A binder for this site on a type II toxin-antitoxin system PemK/MazF family toxin from Agaricineae must cover an uneven surface made largely of loops and short helical stretches. Nonpolar side chains lie beside glycines, exposed backbone and charged groups, so the problem is to bury the greasy parts without stranding the polar ones. All structures and outcomes here are computed, and the effects on binding, however reasonable they seem, have not been measured.

Target sequence: MDATHLSQVRIGYVMMAKPKHFEPRPPNSTTIGQHPVVVLTGPDADGKVRVASMSHRHPDNPPQRAASYYNLPVDPVKGEGTISIGTPKIIHFSLLKPTNPQTMMSGQDFARLKADILQHHPGCL

Starting binder, a 76-residue minibinder: NEEFTKEMVKDNAQDFVSFVMLALKKAKDKEEFLEVAIEETKKFIEEVKNSEDKSEEAIKILEKVLEKFEKRQKSL

Computed backbone of the complex, before any changes:
């Protein structure tokens, strides 16, 4: 287990993940490249974290909100995407990659995001 | 605003410490793991110290685990 990876996975950060690594695995996800996620929890005893997935083309896991609702960055080429506030995806922390530069949500925006997710799925975090 | 962000930074430090301690317990090469863990803990401390939202609580948490790691490294 790589200690370097451990210091990079942080709640409130935008990280990159391939949807094929999500639990549950989305259908037809084998060829889908890296997508941004927001890390919602630290790793559990099995190294699993919960994330909120973001997307521009194929949003899944409704309901979704525009990324700007939480002041999340907008891709200058692809434009504004969405973030899922449905049931969080589960992924092993070692499969997350940091962004460059690192992007952290404000604590207030992160608290709003978490509250919205919990309103839809109490106890999911 | 500032309070929410400082709390998030503190929570990240606690999560890091909790998981690094677990990973150290499971590590096959503890000397190698400690070497990397010490470097990463130092980097995390400097990152928090240099942020606008520096959390003194997060720094305390990280400095405490760094001391434990350095003591354990010397005993190997």
């Amino acid at each position: 287990m790589d200690a370097t990876h451990l210091s990079q996975v942080r709640i409130g950060y935008v990280m990159m993940a391939k949807p094929k690594h999500f639990e549950p695995r989305p259908p037809n996800s084998t060829t889908i490249g890296q997508h941004p996620v927001v890390v919602l929890t630290g790793p559990d005893a099995d190294g699993k974290v919960r994330v909120a997935s973001m997307s521009h083309r194929h949003p899944d896991n409704p309901p979704q909100r525009a990324a700007s609702y939480y002041n999340l960055p907008v891709d200058p080429v692809k434009g504004e995407g969405t973030i899922s506030i449905g049931t969080p995806k589960i992924i092993h922390f070692s499969l997350l990659k940091p962004t460059n530069p690192q992007t952290m949500m404000s604590g207030q925006d992160f608290a709003r995001l978490k509250a919205d997710i919990l309103q839809h799925h109490p106890g999911c975090l | 605003n500032e309070e929410f962000t400082k709390e998030m930074v503190k929570d990240n430090a606690q999560d890091f410490v909790s998981f690094v301690m677990l990973a150290l317990k499971k590590a096959k090469d503890k000397e190698e793991f400690l070497e990397v863990a010490i470097e990463e803990t130092k980097k995390f401390i400097e990152e928090v110290k240099n942020s606008e939202d520096k959390s003194e609580e997060a720094i305390k948490i990280l400095e405490k685990v760094l001391e434990k790691f350095e003591k354990r490294q010397k005993s190997l």

The binder meets the target with two helices. Helix 1 runs from the region of target Gly107, past Ile11, toward Pro43 and Phe93, while helix 2 lies against target Ala3, Thr4, Leu6, Ser7 and Arg10. Mutations always refer to the binder. Each mutant is built on and compared with the reference, the best design up to that point, which is initially the starting binder.

Phe4Leu replaces a ring early in helix 1 that rests on target Gly107, Gln108 and Ala111. The mutant ranks better and becomes the reference. Leucine keeps the contacts with target Gly107 and Gln108 but no longer reaches Ala111, and farther along the helix binder Phe19 picks up target Asp44. A smaller nonpolar side chain appears adequate here, although the contacts do not explain the gain.

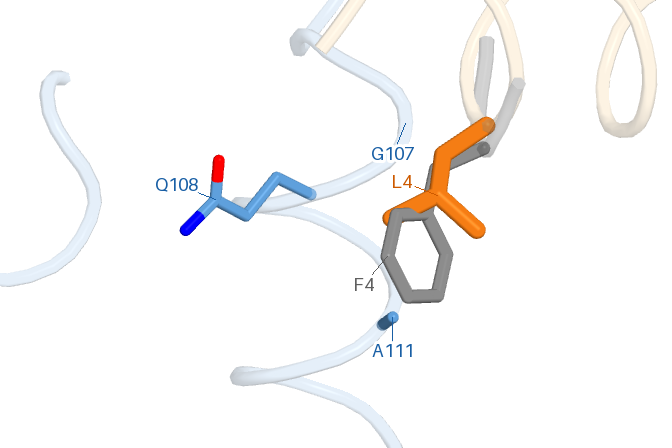
Phe4Leu beside target Gly107, Gln108 and Ala111, with the old side chain in gray, the new one in orange and the target's residues in blue. Only one of the repeated predictions is pictured each time, with dashes for its possible hydrogen bonds; the description keeps to bonds found in a majority of the models.

Asp11Glu/Glu52Gln lengthens a helix 1 side chain that only grazes target Ile11 and neutralizes a loop residue with no lasting hold on the target. This pair also ranks better, and both mutations are carried forward. Binder Glu11 now lies against target Ile11, while binder Gln52 remains out of contact. The extra methylene of glutamate may supply useful nonpolar surface, but its effect cannot be separated from the loss of charge at position 52.

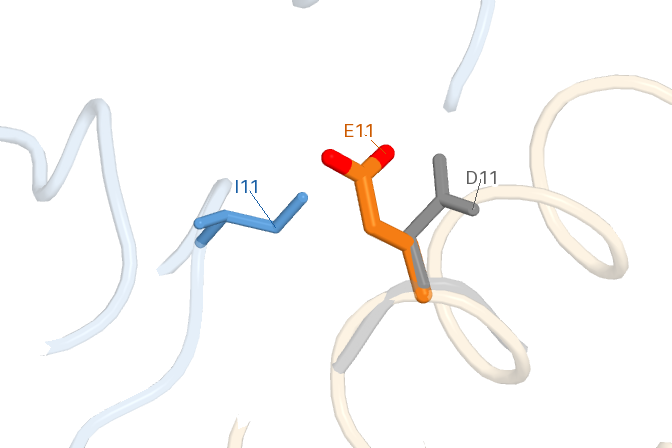
Asp11Glu next to target Ile11.

Leu4Phe/Asp15Asn restores the ring where leucine touches target Gly107 and Gln108, and turns a helix 1 carboxylate beside target Gly42 into an amide. The result ranks better and is the new reference. Binder Phe4 regains target Ala111, Asn15 reaches both target Gly42 and Pro43, and binder Met8 loses target Gly12. A neutral amide may sit more easily against a loop that continues into target Asp44. Since leucine outranked phenylalanine earlier, Asn15 is the likelier contributor, though it is not tested alone.

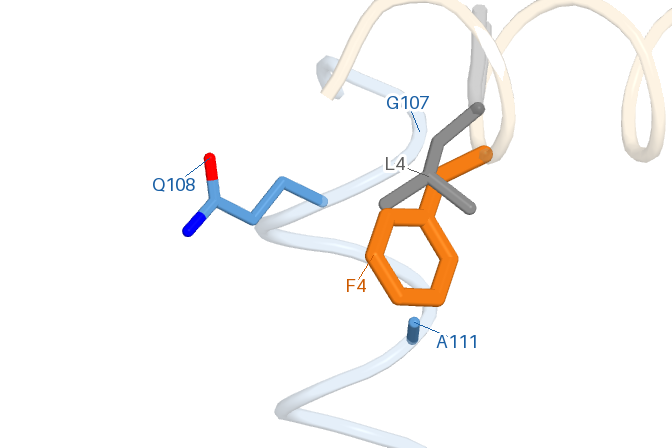
Leu4Phe with target Gly107, Gln108 and Ala111.

Asn15Asp/Phe44Gln puts the charge back beside target Gly42 and Pro43 and replaces a helix 2 ring that lies against target Arg10. It ranks far worse, so the reference stands. Binder Asp15 retains only target Gly42, and Gln44 leaves target Arg10 and merely brushes Ser7. An aromatic face can shield an arginine's aliphatic stem and attract its cationic tip, so losing the ring could be costly, but either mutation may contribute.

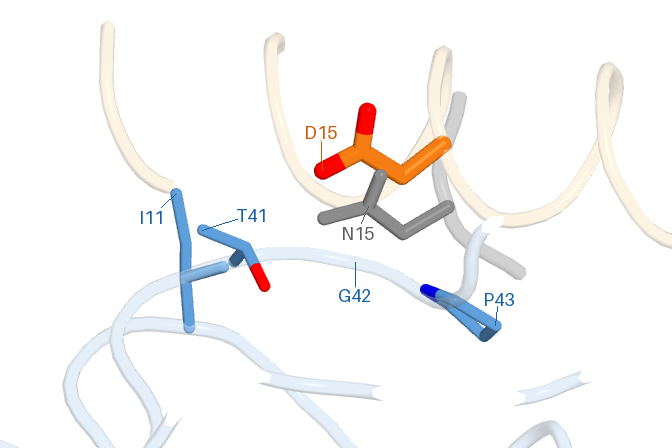
Asn15Asp near target Ile11, Thr41, Gly42 and Pro43.

Phe4Lys/Phe19Tyr alters two rings of helix 1, one on target Gly107, Gln108 and Ala111, the other among target Leu6, Val9, Pro43, Val49 and Phe93. The ranking is about unchanged, and neither mutation is kept. Binder Lys4 touches only target Gly107, while Tyr19 holds target Leu6, Pro43 and Phe93 and trades the two valines for Gly47. Elsewhere, binder Met8 gains target Gly12, Phe33 gains target Met1, and Glu40 forms a hydrogen bond to the backbone of target Ser7. Both positions seem to have some latitude, although gains and losses could be cancelling.

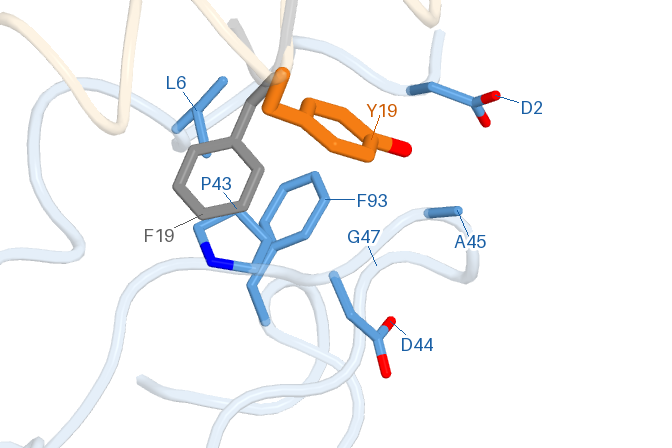
Phe19Tyr near target Leu6, Pro43, Gly47 and Phe93, with the old binder laid onto the new pose.

Asn12Trp/Leu22Lys changes two more helix 1 residues. Binder Asn12 touches target Arg10 and Ile11 and forms a hydrogen bond to the Ile11 backbone, while Leu22 covers target Pro43 and Phe93. The mutant ranks far worse and is dropped. Trp12 still meets target Ile11 but bonds to the backbone of Val9 instead, and Lys22 only skims target Ala45. Binder Thr5 loses its hydrogen bond to target Gly107, and Met8 loses target Ile11 and Gly107, despite some new contacts elsewhere with target Leu6 and Val9. The bulky indole may unseat the helix, and lysine is probably a poor cover for a nonpolar patch.

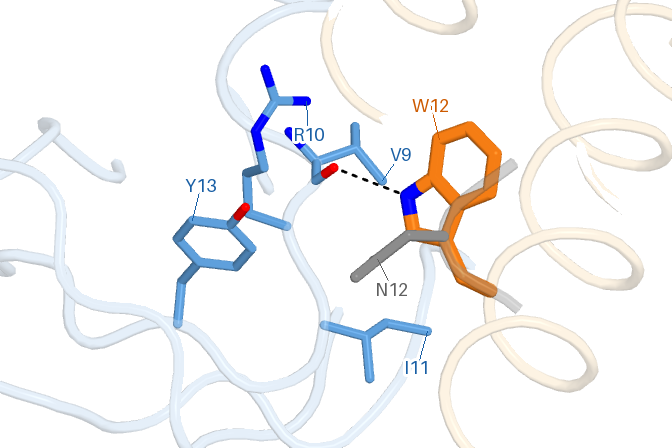
Asn12Trp among target Val9, Arg10, Ile11 and Tyr13.

Phe4Trp/Glu47Tyr enlarges the ring on target Gly107, Gln108 and Ala111 and replaces the helix 2 glutamate that forms a salt bridge with target Arg10. This combination ranks far worse and is not retained. The binder shifts on the target: Trp4 moves onto target Ile11, Gly12, Met104, Gly107 and Phe110 and bonds to the Met105 backbone, while Tyr47 meets target Met104. Binder Met8 is displaced from target Ile11 and Met104, and the Thr5 hydrogen bond disappears. Tryptophan seems to compete for the surface that Met8 occupied, and the new contacts apparently do not make up for that disruption and the missing salt bridge.

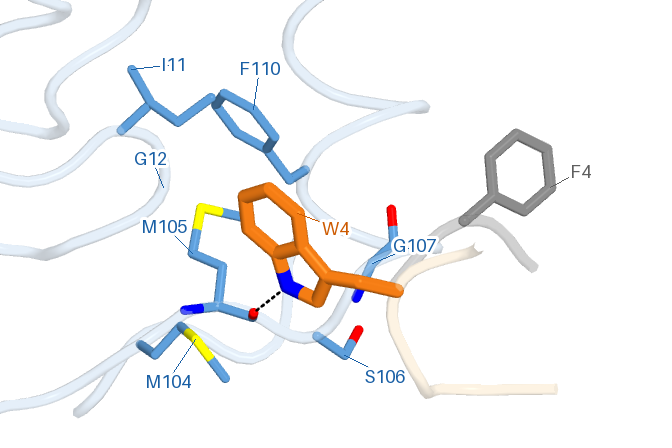
Phe4Trp with target Ile11, Met104, Met105, Gly107 and Phe110.

Phe4Ile/Phe19Arg substitutes both the ring beside target Gly107, Gln108 and Ala111 and the ring among target Leu6, Val9, Pro43, Val49 and Phe93. It ranks far worse, leaving the reference in place. The complex cannot be modelled reliably, so no new contacts can be assigned. Given that position 4 has accepted leucine and lysine, the more probable cause is a charged arginine in the hydrophobic pocket, although isoleucine is not cleared.

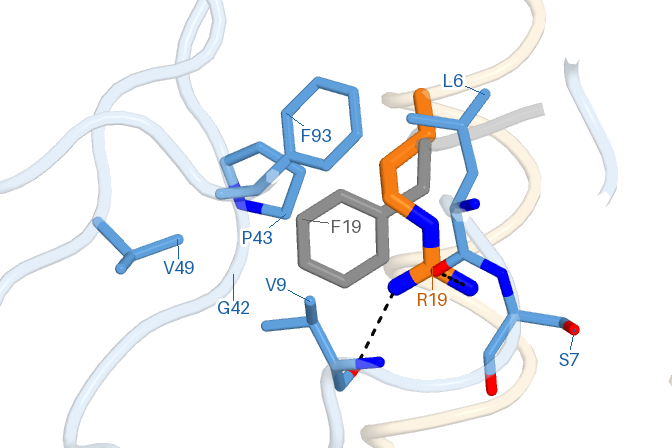
Phe19Arg with target Leu6, Val9, Pro43, Val49 and Phe93.

Ala37Gln extends a helix 2 residue that has only a glancing contact with target Ala3. The mutant ranks better and takes over as the reference. Gln37 forms a hydrogen bond to the backbone of target Ala3, and binder Val36 gains target Thr4, while Met8 loses target Gly107. Glutamine probably helps by reaching a main-chain group that a methyl can neither reach nor satisfy.

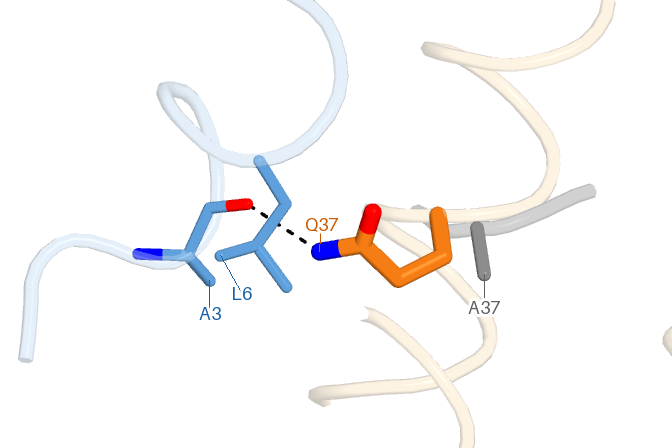
Ala37Gln beside target Ala3 and Leu6.

Asn12Thr/Phe19Tyr shortens the residue bonded to the backbone of target Ile11 and adds a hydroxyl to the ring that now touches target Val9, Pro43, Val49 and Phe93. The pair ranks far worse and is discarded. No trustworthy binding arrangement emerges. Tyrosine was tolerated in an earlier pairing, so suspicion falls on threonine, which may be too short and branched to reproduce the asparagine's hydrogen bond.

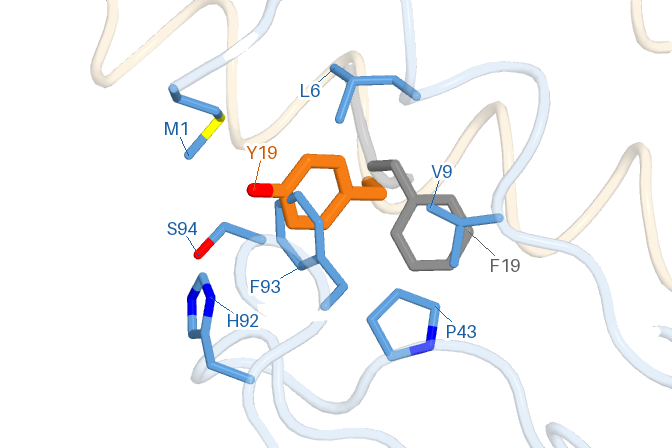
Phe19Tyr near target Leu6, Val9, Pro43 and Phe93, with the mutant laid onto the earlier design's pose.

Phe19Tyr alone changes only the ring among target Val9, Pro43, Val49 and Phe93. It ranks about level with the reference, which keeps phenylalanine. Tyr19 preserves the same pocket contacts, though binder Asn15 loses target Gly42. The pocket appears to accept the hydroxyl without rewarding it, which points to Asn12Thr, alone or in combination with tyrosine, as the source of the preceding loss.

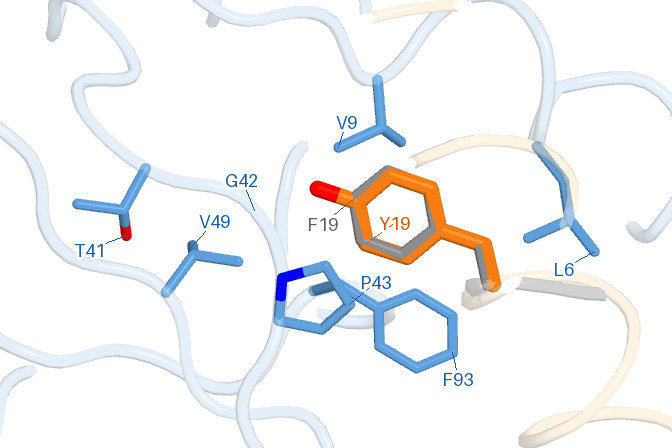
Phe19Tyr with target Val9, Pro43, Val49 and Phe93.

Phe44Leu swaps the ring against target Arg10 for an aliphatic side chain. This single mutation ranks far worse and is set aside. Leu44 makes only faint contact with target Ser7 and Arg10. Binder Val36 loses target Ala3 and Glu40 loses target Thr4, while Met8 gains target Gly12. Together with the earlier glutamine mutant, this suggests that the arginine needs a broad aromatic face, and that hydrophobicity alone is not enough.

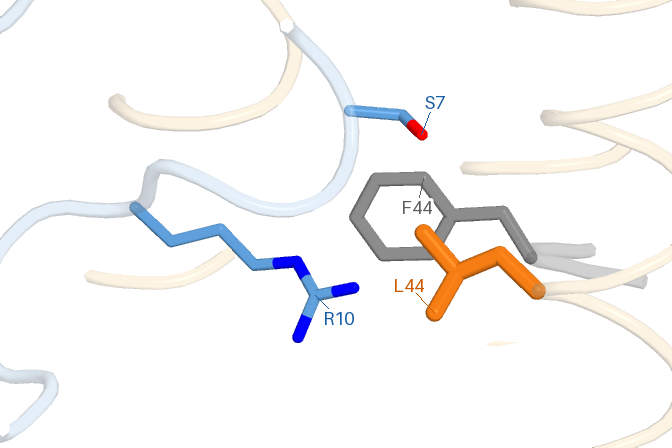
Phe44Leu beside target Ser7 and Arg10.

Asn1Glu/Glu40Arg changes the binder's first residue, whose backbone forms a hydrogen bond with target Gln108, and reverses the charge of a helix 2 residue that touches target Thr4 and bonds to Ser7. The mutant ranks far worse, and the reference is unchanged. Glu1 rests against target Gln108 without the hydrogen bond, and Arg40 scarcely reaches target Ala3 and Ser7. Binder Asn15 and Ser18 also lose target Pro43, and Phe19 exchanges target Val9 for Gly47. Arginine cannot accept a hydrogen bond as the carboxylate can and may be repelled by target Arg10, but the two mutations are not separated.

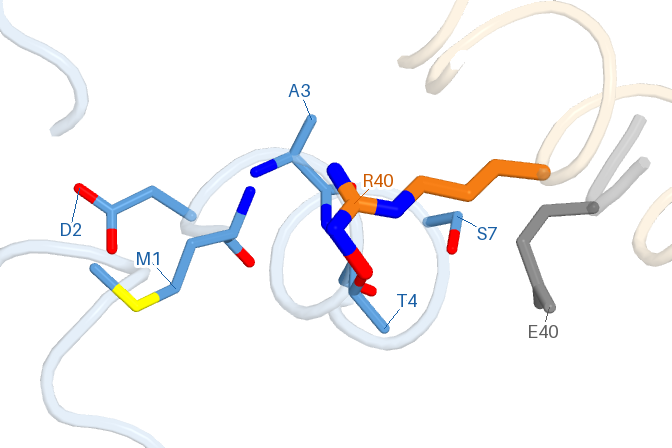
Glu40Arg near target Asp2, Ala3, Thr4 and Ser7.

Leu22Ala trims the helix 1 side chain that covers target Pro43 and Phe93. It ranks worse, and leucine stays. Ala22 makes no persistent contact with the target. Binder Asn15 and Ser18 come away from target Pro43 and Phe19 trades target Val9 for Gly47, while Met8 gains target Gly12 and Gly107. Leucine probably seats this end of the helix against the proline, a role that the earlier lysine did not fill either.

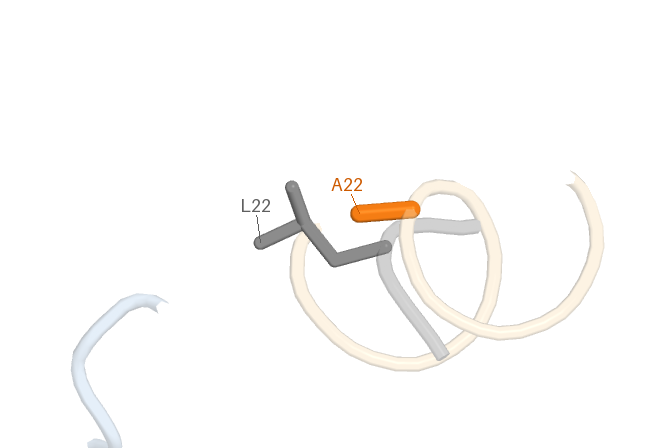
Leu22Ala, with the old binder laid onto the new pose and no target residue close enough to be drawn.

Met8Arg/Asn12Glu introduces charges on neighboring turns of helix 1, where methionine lies on target Ile11, Met104 and Phe110 and asparagine bonds to the Ile11 backbone. This mutant ranks far worse and is not adopted. Its placement on the target is too uncertain to interpret. Arginine would bring a charge into a nonpolar patch, and a glutamate side chain cannot donate a hydrogen bond, so either could be responsible.

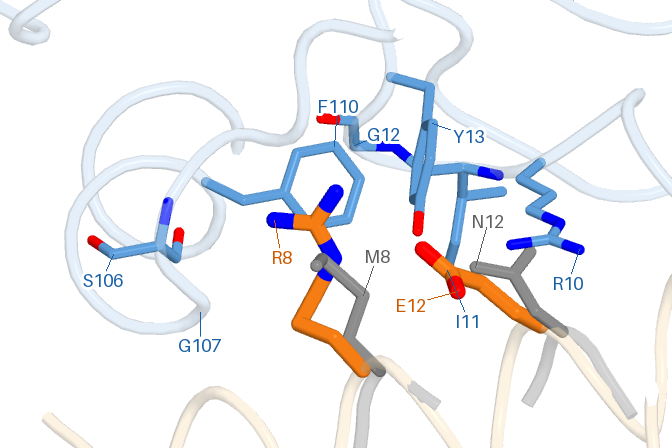
Met8Arg/Asn12Glu near target Arg10, Ile11, Gly107 and Phe110, with the mutant laid onto the earlier design's pose.

Asn12Arg/Phe19Gln replaces the asparagine at target Arg10 and Ile11 together with the ring among target Val9, Pro43, Val49 and Phe93. It too ranks far worse, and the reference is retained. Again the prediction yields no dependable complex. Arginine may be too long for the backbone site and would sit near the like charge of target Arg10, while glutamine would leave the pocket without its aromatic filling. Their shares of the loss are unknown.

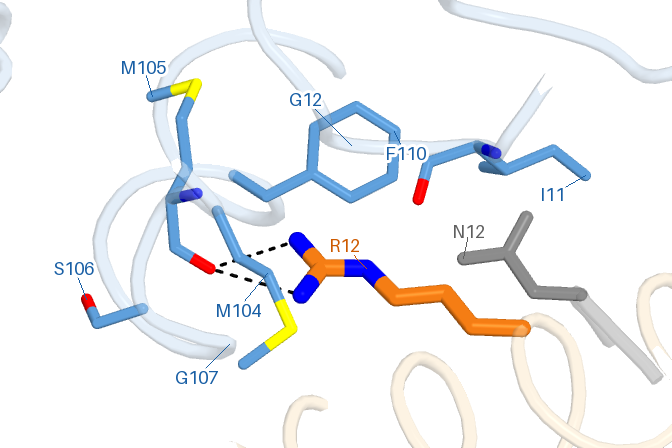
Asn12Arg near target Ile11, Gly12, Met104 and Phe110.

The best design overall is the reference established by Ala37Gln. It differs from the start by Asp11Glu/Asp15Asn/Ala37Gln/Glu52Gln, with Phe4 restored. It ranks far better than the starting binder, and its interface is predicted with confidence.

Final binder: NEEFTKEMVKENAQNFVSFVMLALKKAKDKEEFLEVQIEETKKFIEEVKNSQDKSEEAIKILEKVLEKFEKRQKSL

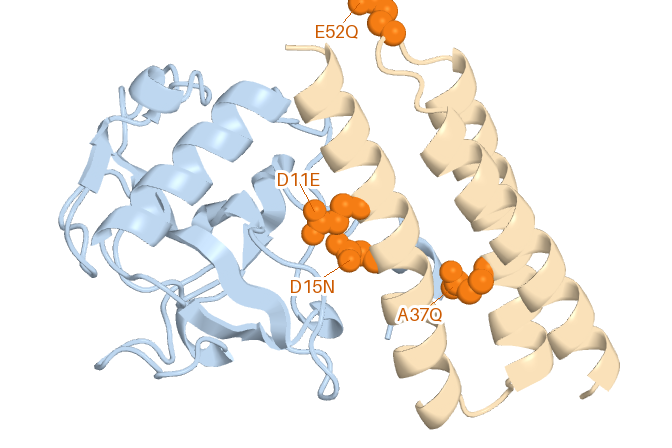
The whole final complex, with the target in pale blue, the binder in pale orange and the side chains that differ from the start as orange spheres.

For this target, the predictions favor a binder that combines nonpolar anchors with well-placed hydrogen bonds. On helix 1, they favor phenylalanine or tyrosine at position 19 for the pocket of target Val9, Pro43, Val49 and Phe93, and leucine at 22 over target Pro43 and Phe93. Binder Asn12, bonded to the backbone of target Ile11, appears central, since every mutant that replaces it ranks far worse, although each carries a second mutation. Met8 on target Ile11, Met104 and Phe110, Glu11 beside target Ile11 and a neutral Asn15 at target Gly42 and Pro43 are supported only by paired mutations. Position 4 is more permissive, with both phenylalanine and leucine serving.

On helix 2, the clearest preferences are an aromatic ring at position 44 against target Arg10 and glutamine at 37 to reach the backbone of target Ala3. With less direct evidence, the predictions also favor keeping binder Glu40 for target Ser7 and Glu47 for target Arg10. They argue against leucine or glutamine at 44 and alanine at 22 and, less conclusively, against tryptophan at 4, any of the tested replacements at 12, and charged or strongly polar side chains at the nonpolar positions 8, 19 and 22.